# Reading an antibody interface on a bacterial DUF3224 protein

Target, a DUF3224 domain-containing protein: MGKSEATGTFEVRLTPAESGDGPIGTLSIDKTFQGDLQGTSVGQMLAFRTPVEGSAGYVAMERVTGTLAGRHGSFTLQHNGLMDRGAPSLAVVVVPDSGTDGLSGLTGTMEIIVSPGRHDYCFHYGLPA

Starting antibody Fv: VH: EVQLVESGGGLVQPGGSLRLSCSASGFTFSNANMHWVRQVPGKGLVWISFTSGDGSSMAYADSVRGRFIISRDNAKNTLYLEMNNLRGEDTAVYYCARDKPRLTDWGQGTLVTVSS VL: DIQLTQSPDSLAVSLGERATINCKSSQSKYTPGFGRSVANWYQQRPGQPPRLLIHWNTRRASGVPDRFSGSGFGTDFTLTITSLQAEDVAIYYCQQDSEDSATFGQGTKLEIK

Computed backbone of the complex, before any changes:
């Protein structure tokens, strides 16, 4: 099992659900990944914002279709994010056995890093030989 | 072989305007986020502005917002900084820099002096 | 905007010894994207433009020797230079991004004792 790192950027569109006016927000996710991971994703997010500034949480699932290390396929990322008065804590992990085709057996975790005017990612992944 | 060359600096009176250019080569300019950073001689670095590779996204430090305009011409591989209503505190060496993954490539800088 | 405070403002270290530079960030009150904030480190030798040393807390830029290392936790970040050499005489800056801005620390001047 090889261990590798992929870096790049993504653009994301979060679209609120039309009927979601309850305390838990429901949003759709559309992303485009560039760099070492090239592809797109679609997904869904549940989010909750507290009255305390900078305190919030979200969970999400997104299905990525693209190319990584010359191998094409799809996989699913699971997000668990918390913000504690401005201090983020985020886990983004590959759902086990969610990889298909050239990405079958993919494992990993993804970091998202703050940058002006873009979203940087660092994807720590493993692929079977 | 990445090269960034700033130009357009000089002496200008308070309230005046100046436009800086940064000529880029050795990389695909349209894919790169670009920044301006300034440094008063003998002092520290101060970030000024950035623009995204396609020019659709940009931001400014509070001290220059409303007075400075960053832009780019991807056909000419050139980054610009239009500086208006210049003040004494804007006197500095101005650097352009390429962001990959952070400010990895810098020019040699161009001096702007604002003095009556 | 984020404020970065470096300590010390200057230090003198003997050749071959260790230098440590600290950087403390004012914490952002809110980050809607949930992205993590990291520190980057730059070196500026006299008469030269800045050079990236460390990005994303711990990652050395291309061509940067192993004697440079970075670490960070929370709002506290550190640059460590071991086996100090004459060419390490420079001013060192920490730097942090937000979603719509970037900030440099005030700089730390490193000299040979």

Numbering is sequential along each chain. Binder residues are marked VH or VL, and unmarked residues belong to the target. The site spans several strands and the P116–G117 loop, with acidic E5, E111 and D120, basic R118 and hydrophobic I113.

Every structure and outcome here is a computed prediction, not a laboratory measurement. Each variant is compared with the parent sequence, the best design so far.

## The light-chain loops and CDR-H1

Problem: What happens to binding with VL Y30T and VL D97N?

Solution: Predicted binding deteriorates. In the parent sequence, VL Y30 rests against R49 and G54, and VL D97 against P116. The variant has no reliable pose, so neither replacement can be singled out.

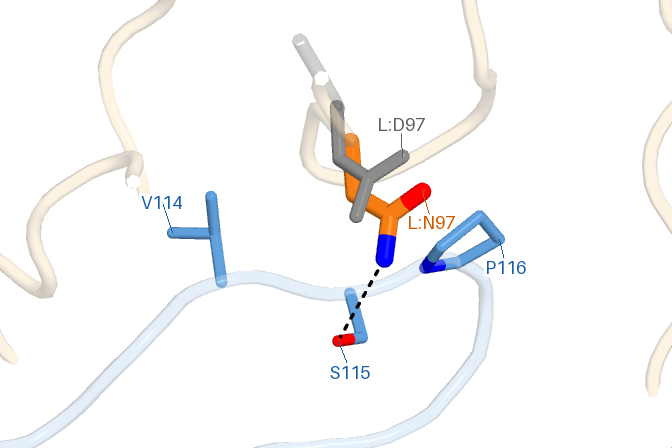
VL D97N near target V114, S115 and P116, with the old side chain gray, the new one orange and target residues blue. The close-ups each come from a single predicted structure, whose polar contacts are dashed; the text counts only contacts that most of the models share.

Problem: Do VL Y30D and VL R59W undermine the parent sequence's binding?

Solution: Yes, severely, the prediction says. They remove an aromatic ring and the positive charge paired with E5. Either loss could matter, but no dependable pose emerges.

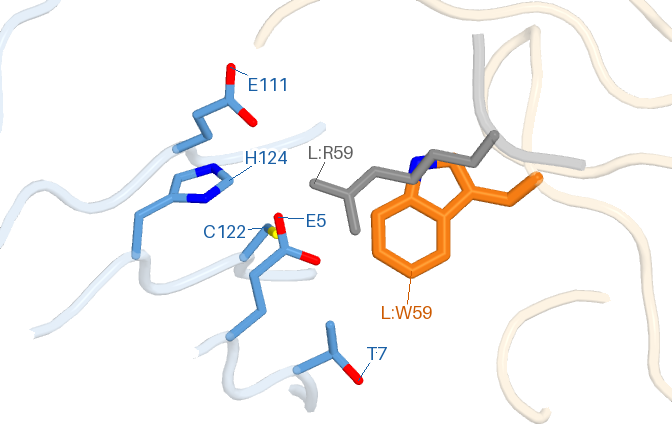
VL R59W near target E5, E111 and H124.

Problem: What is the binding consequence of VH A32Y, VL D97N and VL E99K?

Solution: Greatly enhanced predicted binding, making this the parent sequence. The pose shifts. VH Y32 reaches G35 and hydrogen-bonds to D36, where alanine had no steady contact. VL N97 hydrogen-bonds to S115 and D120, plausibly because an amide suits an acidic neighbour. VL K99 bonds backbone to backbone with P116, where glutamate used G117. VH N31 gains G35 and Q38, while VH R102 loses its D120 salt bridge. The three replacements share the credit.

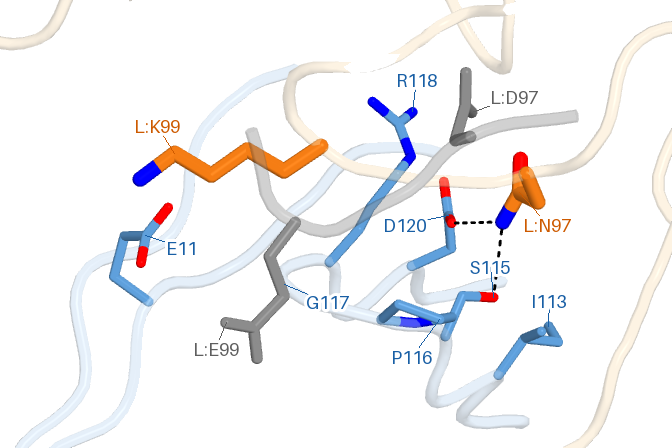
VL D97N and VL E99K near target S115, P116, G117 and D120, with the old binder laid onto the new pose.

## CDR-H2 and the light-chain contacts

Problem: How would you characterise the effect of VH S52N and VH D54N?

Solution: Neutral: predicted binding is about the same, and the parent sequence stays. Before and after, VH 52 has no steady contact and VH 54 only grazes Q34.

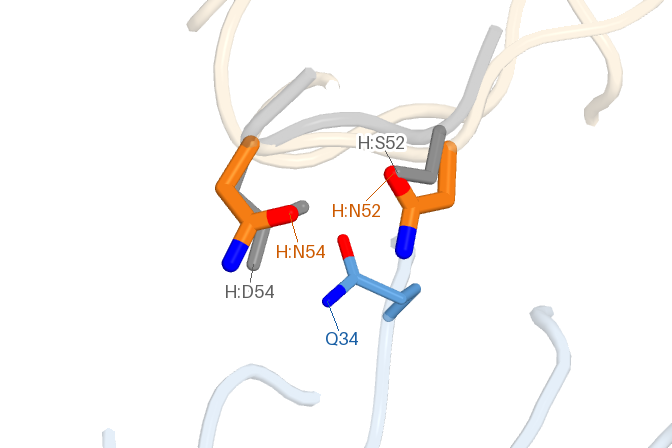
VH D54N and VH S52N near target Q34.

Problem: Is VH S52A with VL F34T and VL N97K a gain-of-binding variant?

Solution: No, it is predicted to lose heavily, and its pose is uncertain. VH S52 has no steady contact to lose. Likelier causes are removing the VL F34 ring from Y58, G81, L82 and M83, or the VL N97 amide from S115 and D120.

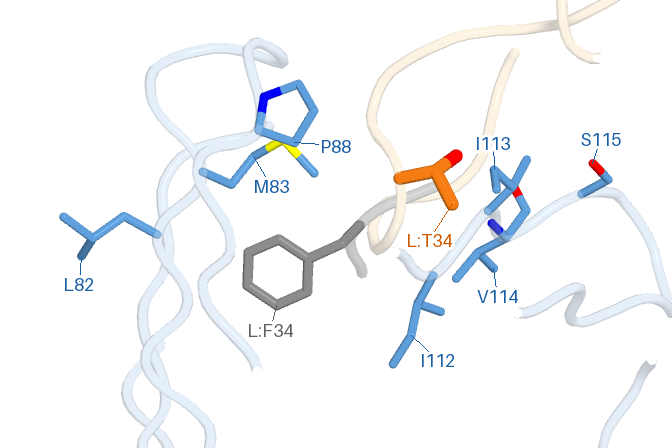
VL F34T near target L82, M83 and P88, with the variant laid onto the earlier pose.

Problem: True or false: VH G53W with VL S37L favours binding?

Solution: True, as modelled, and this becomes the parent sequence. Tryptophan lies against Q34, which glycine only brushed. Leucine meets P116, where serine had no steady contact. Both larger side chains probably bury more surface, outweighing a lost hydrogen bond from VH N33 to T9.

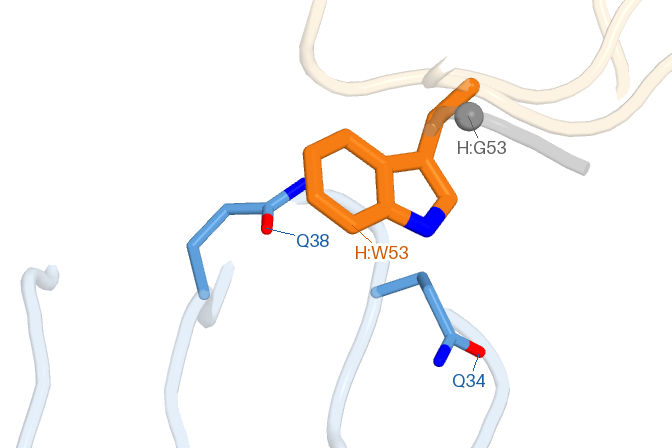
VH G53W near target Q34 and Q38.

Problem: What happens to binding with VH N33S, VH W53S and VL W56N?

Solution: Predicted binding deteriorates. VH 33 remains marginal, and VH S53 trades packing on Q34 for a hydrogen bond. VL N56 keeps I113 but gives up the tryptophan's contacts with D120 and C122, and VL N97 loses its D120 bond. Small polar groups seem poor substitutes for these broad rings.

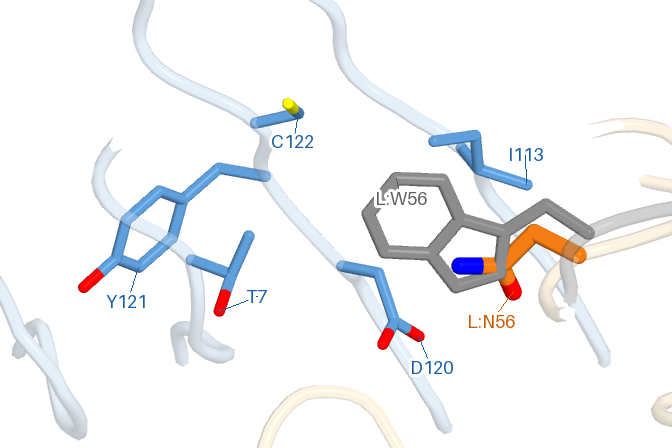
VL W56N near target I113, D120 and C122.

## Around I113 and R118

Problem: Do VH R102A and VL V38T undermine the parent sequence's binding?

Solution: Yes, they are expected to weaken it. VH R102 packs against R118 despite their like charges, whereas alanine makes no steady contact. VL V38 covers I113 and S115, but the more polar threonine only skims I113. Hydrogen bonds from VH P101 and VL N97 also disappear, suggesting that this packing supports its neighbours.

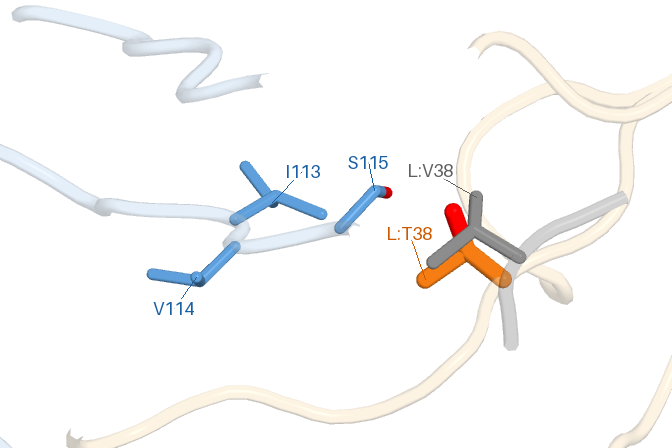
VL V38T near target I113, V114 and S115.

Problem: What is the binding consequence of VL G33N and VL R59L?

Solution: Sharply reduced predicted binding, with no trustworthy pose. VL R59 pairs with E111 in the parent sequence, a salt bridge leucine cannot make. VL G33 hardly contacts M83, though replacing glycine could strain the loop.

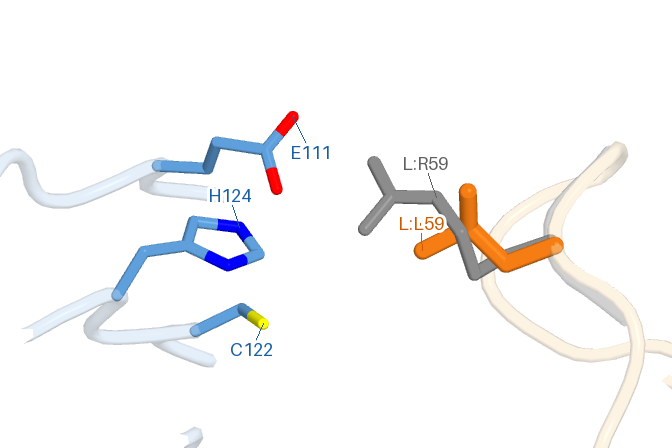
VL R59L near target E111, C122 and H124, with the variant laid onto the earlier pose.

Problem: How would you characterise the effect of VL W56Y and VL R59E?

Solution: Strongly unfavourable for predicted binding. Tyrosine keeps I113 and C122 but loses D120. Glutamate replaces the E111 salt bridge with a negative charge beside both E5 and E111. Repulsion is a likely contributor, and all three variants lacking this arginine fare badly.

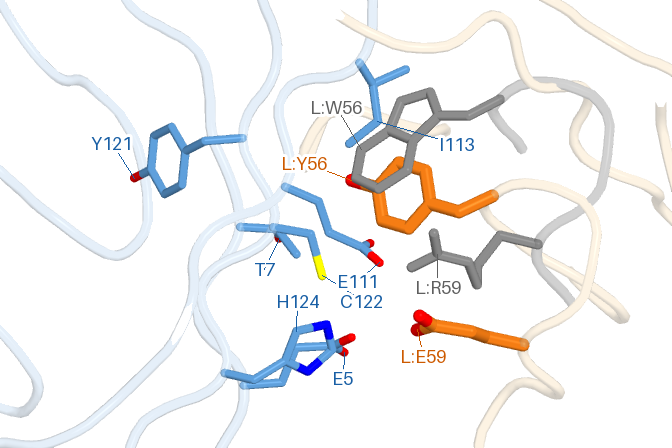
VL W56Y and VL R59E near target E5, E111, I113 and C122.

Problem: Is VL F34N with VL N97T a gain-of-binding variant?

Solution: No, predicted binding falls. VL N34 leaves the largely hydrophobic patch around L82, M83 and P88, and only brushes V114 to P116. VL T97, perhaps too short, loses the hydrogen bonds to S115 and D120.

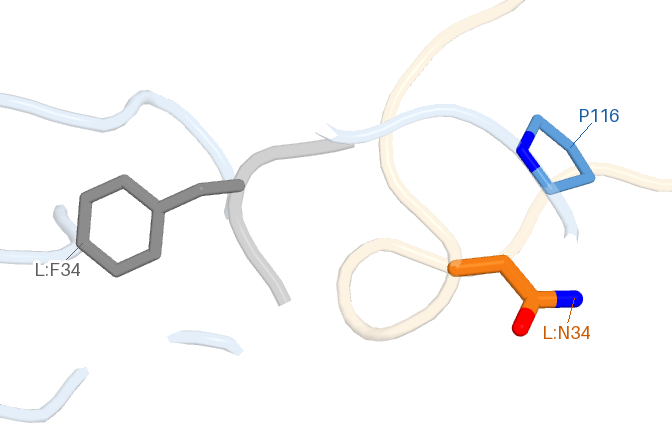
VL F34N near target P116, with the old binder laid onto the new pose.

## The heavy-chain loops and their neighbours

Problem: True or false: VH N31S, VH R102G and VL Q27M together favour binding?

Solution: False; they are predicted to disfavour it strongly. VH S31 keeps the G35 backbone bond and adds a hydrogen bond to Q38, while VL M27 settles against P116. However, VH G102 loses R118, as does VH P101, and VL L37 and VL V38 lose P116 and S115. These losses apparently outweigh the gains.

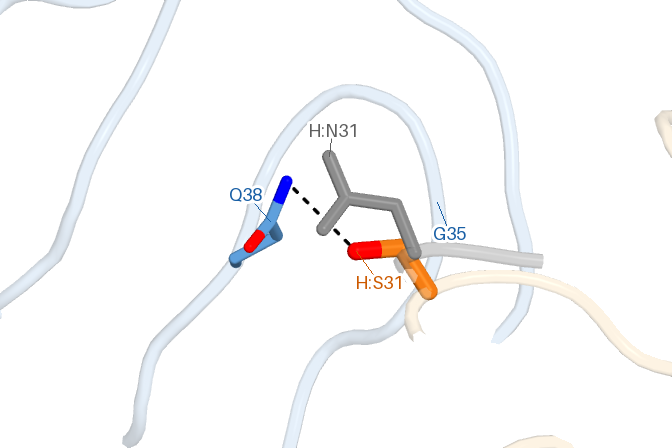
VH N31S near target G35 and Q38.

Problem: What happens to binding with VH Y32V and VL N97D?

Solution: Predicted binding deteriorates sharply. Valine loses the tyrosine's hold on G35 and D36, and VH N31 also lets go. VL D97 puts a negative charge beside D120 in place of hydrogen bonds. VH R102 regains its D120 salt bridge, evidently too little to compensate.

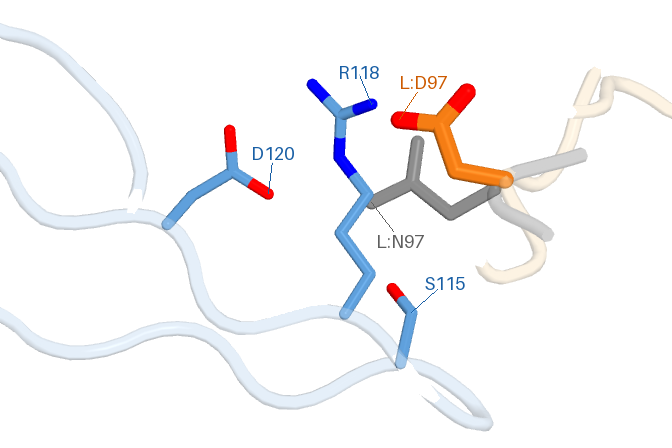
VL N97D near target S115, R118 and D120.

Problem: Do VH Y32N, VH P101D and VH R102F undermine the parent sequence's binding?

Solution: Yes, the predicted loss is large. They alter the tyrosine bonded to D36, the proline whose backbone bonds to R118, and the arginine packed on R118. Without a reliable pose, their effects cannot be separated.

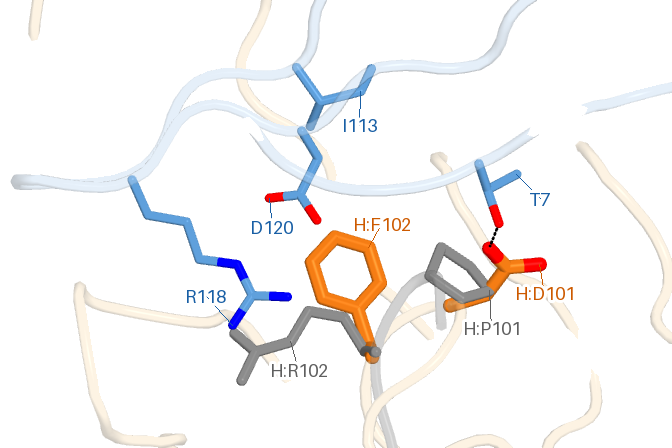
VH P101D and VH R102F near target I113, R118 and D120.

Problem: What is the binding consequence of VH S57R and VH T104S?

Solution: Enhanced predicted binding, so both are kept. The long, positive VH R57 forms a salt bridge with E11, where serine had no steady contact. VH 104 has no steady contact in either form, and VL F34 loses P88. The salt bridge is the likely benefit, although no variant isolates it.

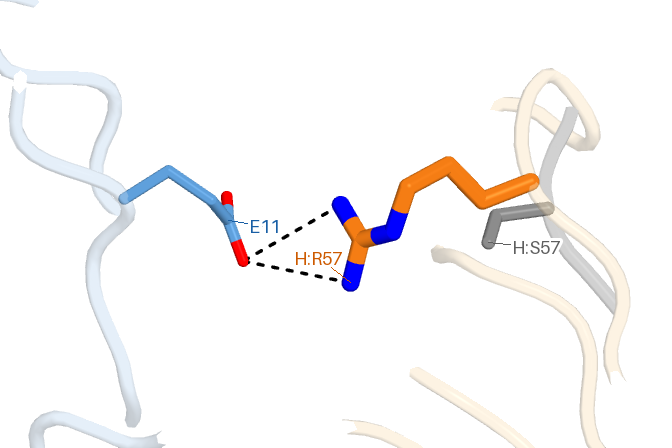
VH S57R near target E11.

## The whole interface

This last variant is the best overall, with a confidently modelled interface and far better predicted binding than the start. It carries VH A32Y, G53W, S57R and T104S, and VL S37L, D97N and E99K.

Final sequence: VH: EVQLVESGGGLVQPGGSLRLSCSASGFTFSNYNMHWVRQVPGKGLVWISFTSWDGSRMAYADSVRGRFIISRDNAKNTLYLEMNNLRGEDTAVYYCARDKPRLSDWGQGTLVTVSS VL: DIQLTQSPDSLAVSLGERATINCKSSQSKYTPGFGRLVANWYQQRPGQPPRLLIHWNTRRASGVPDRFSGSGFGTDFTLTITSLQAEDVAIYYCQQNSKDSATFGQGTKLEIK

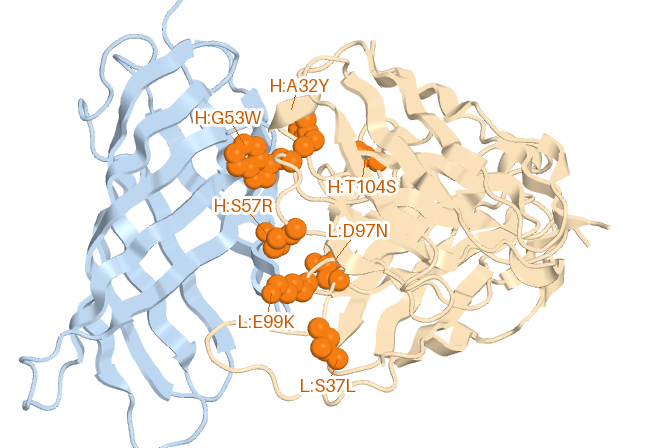
The final complex, target pale blue and binder pale orange, with side chains that differ from the start as orange spheres.

Because replacements always come in groups, preferences at single positions are inferences. The predictions favour aromatic rings at VH 32 against G35 and D36, VH 53 against Q34, VL 34 against M83, and VL 56, preferably tryptophan, across I113 and C122. Leucine at VL 37 and valine at VL 38 suit P116 and S115.

They also favour arginines at VH 57 and VL 59, facing E11 and E111, and asparagine at VL 97, bridging S115 and D120. Around R118, they keep the VH D99 salt bridge, the VH P101 backbone bond and the long VH R102 side chain. They disfavour shrinking the aromatic rings, trimming VH R102, or placing acids at VL 59 and VL 97, beside the target's own negative charges.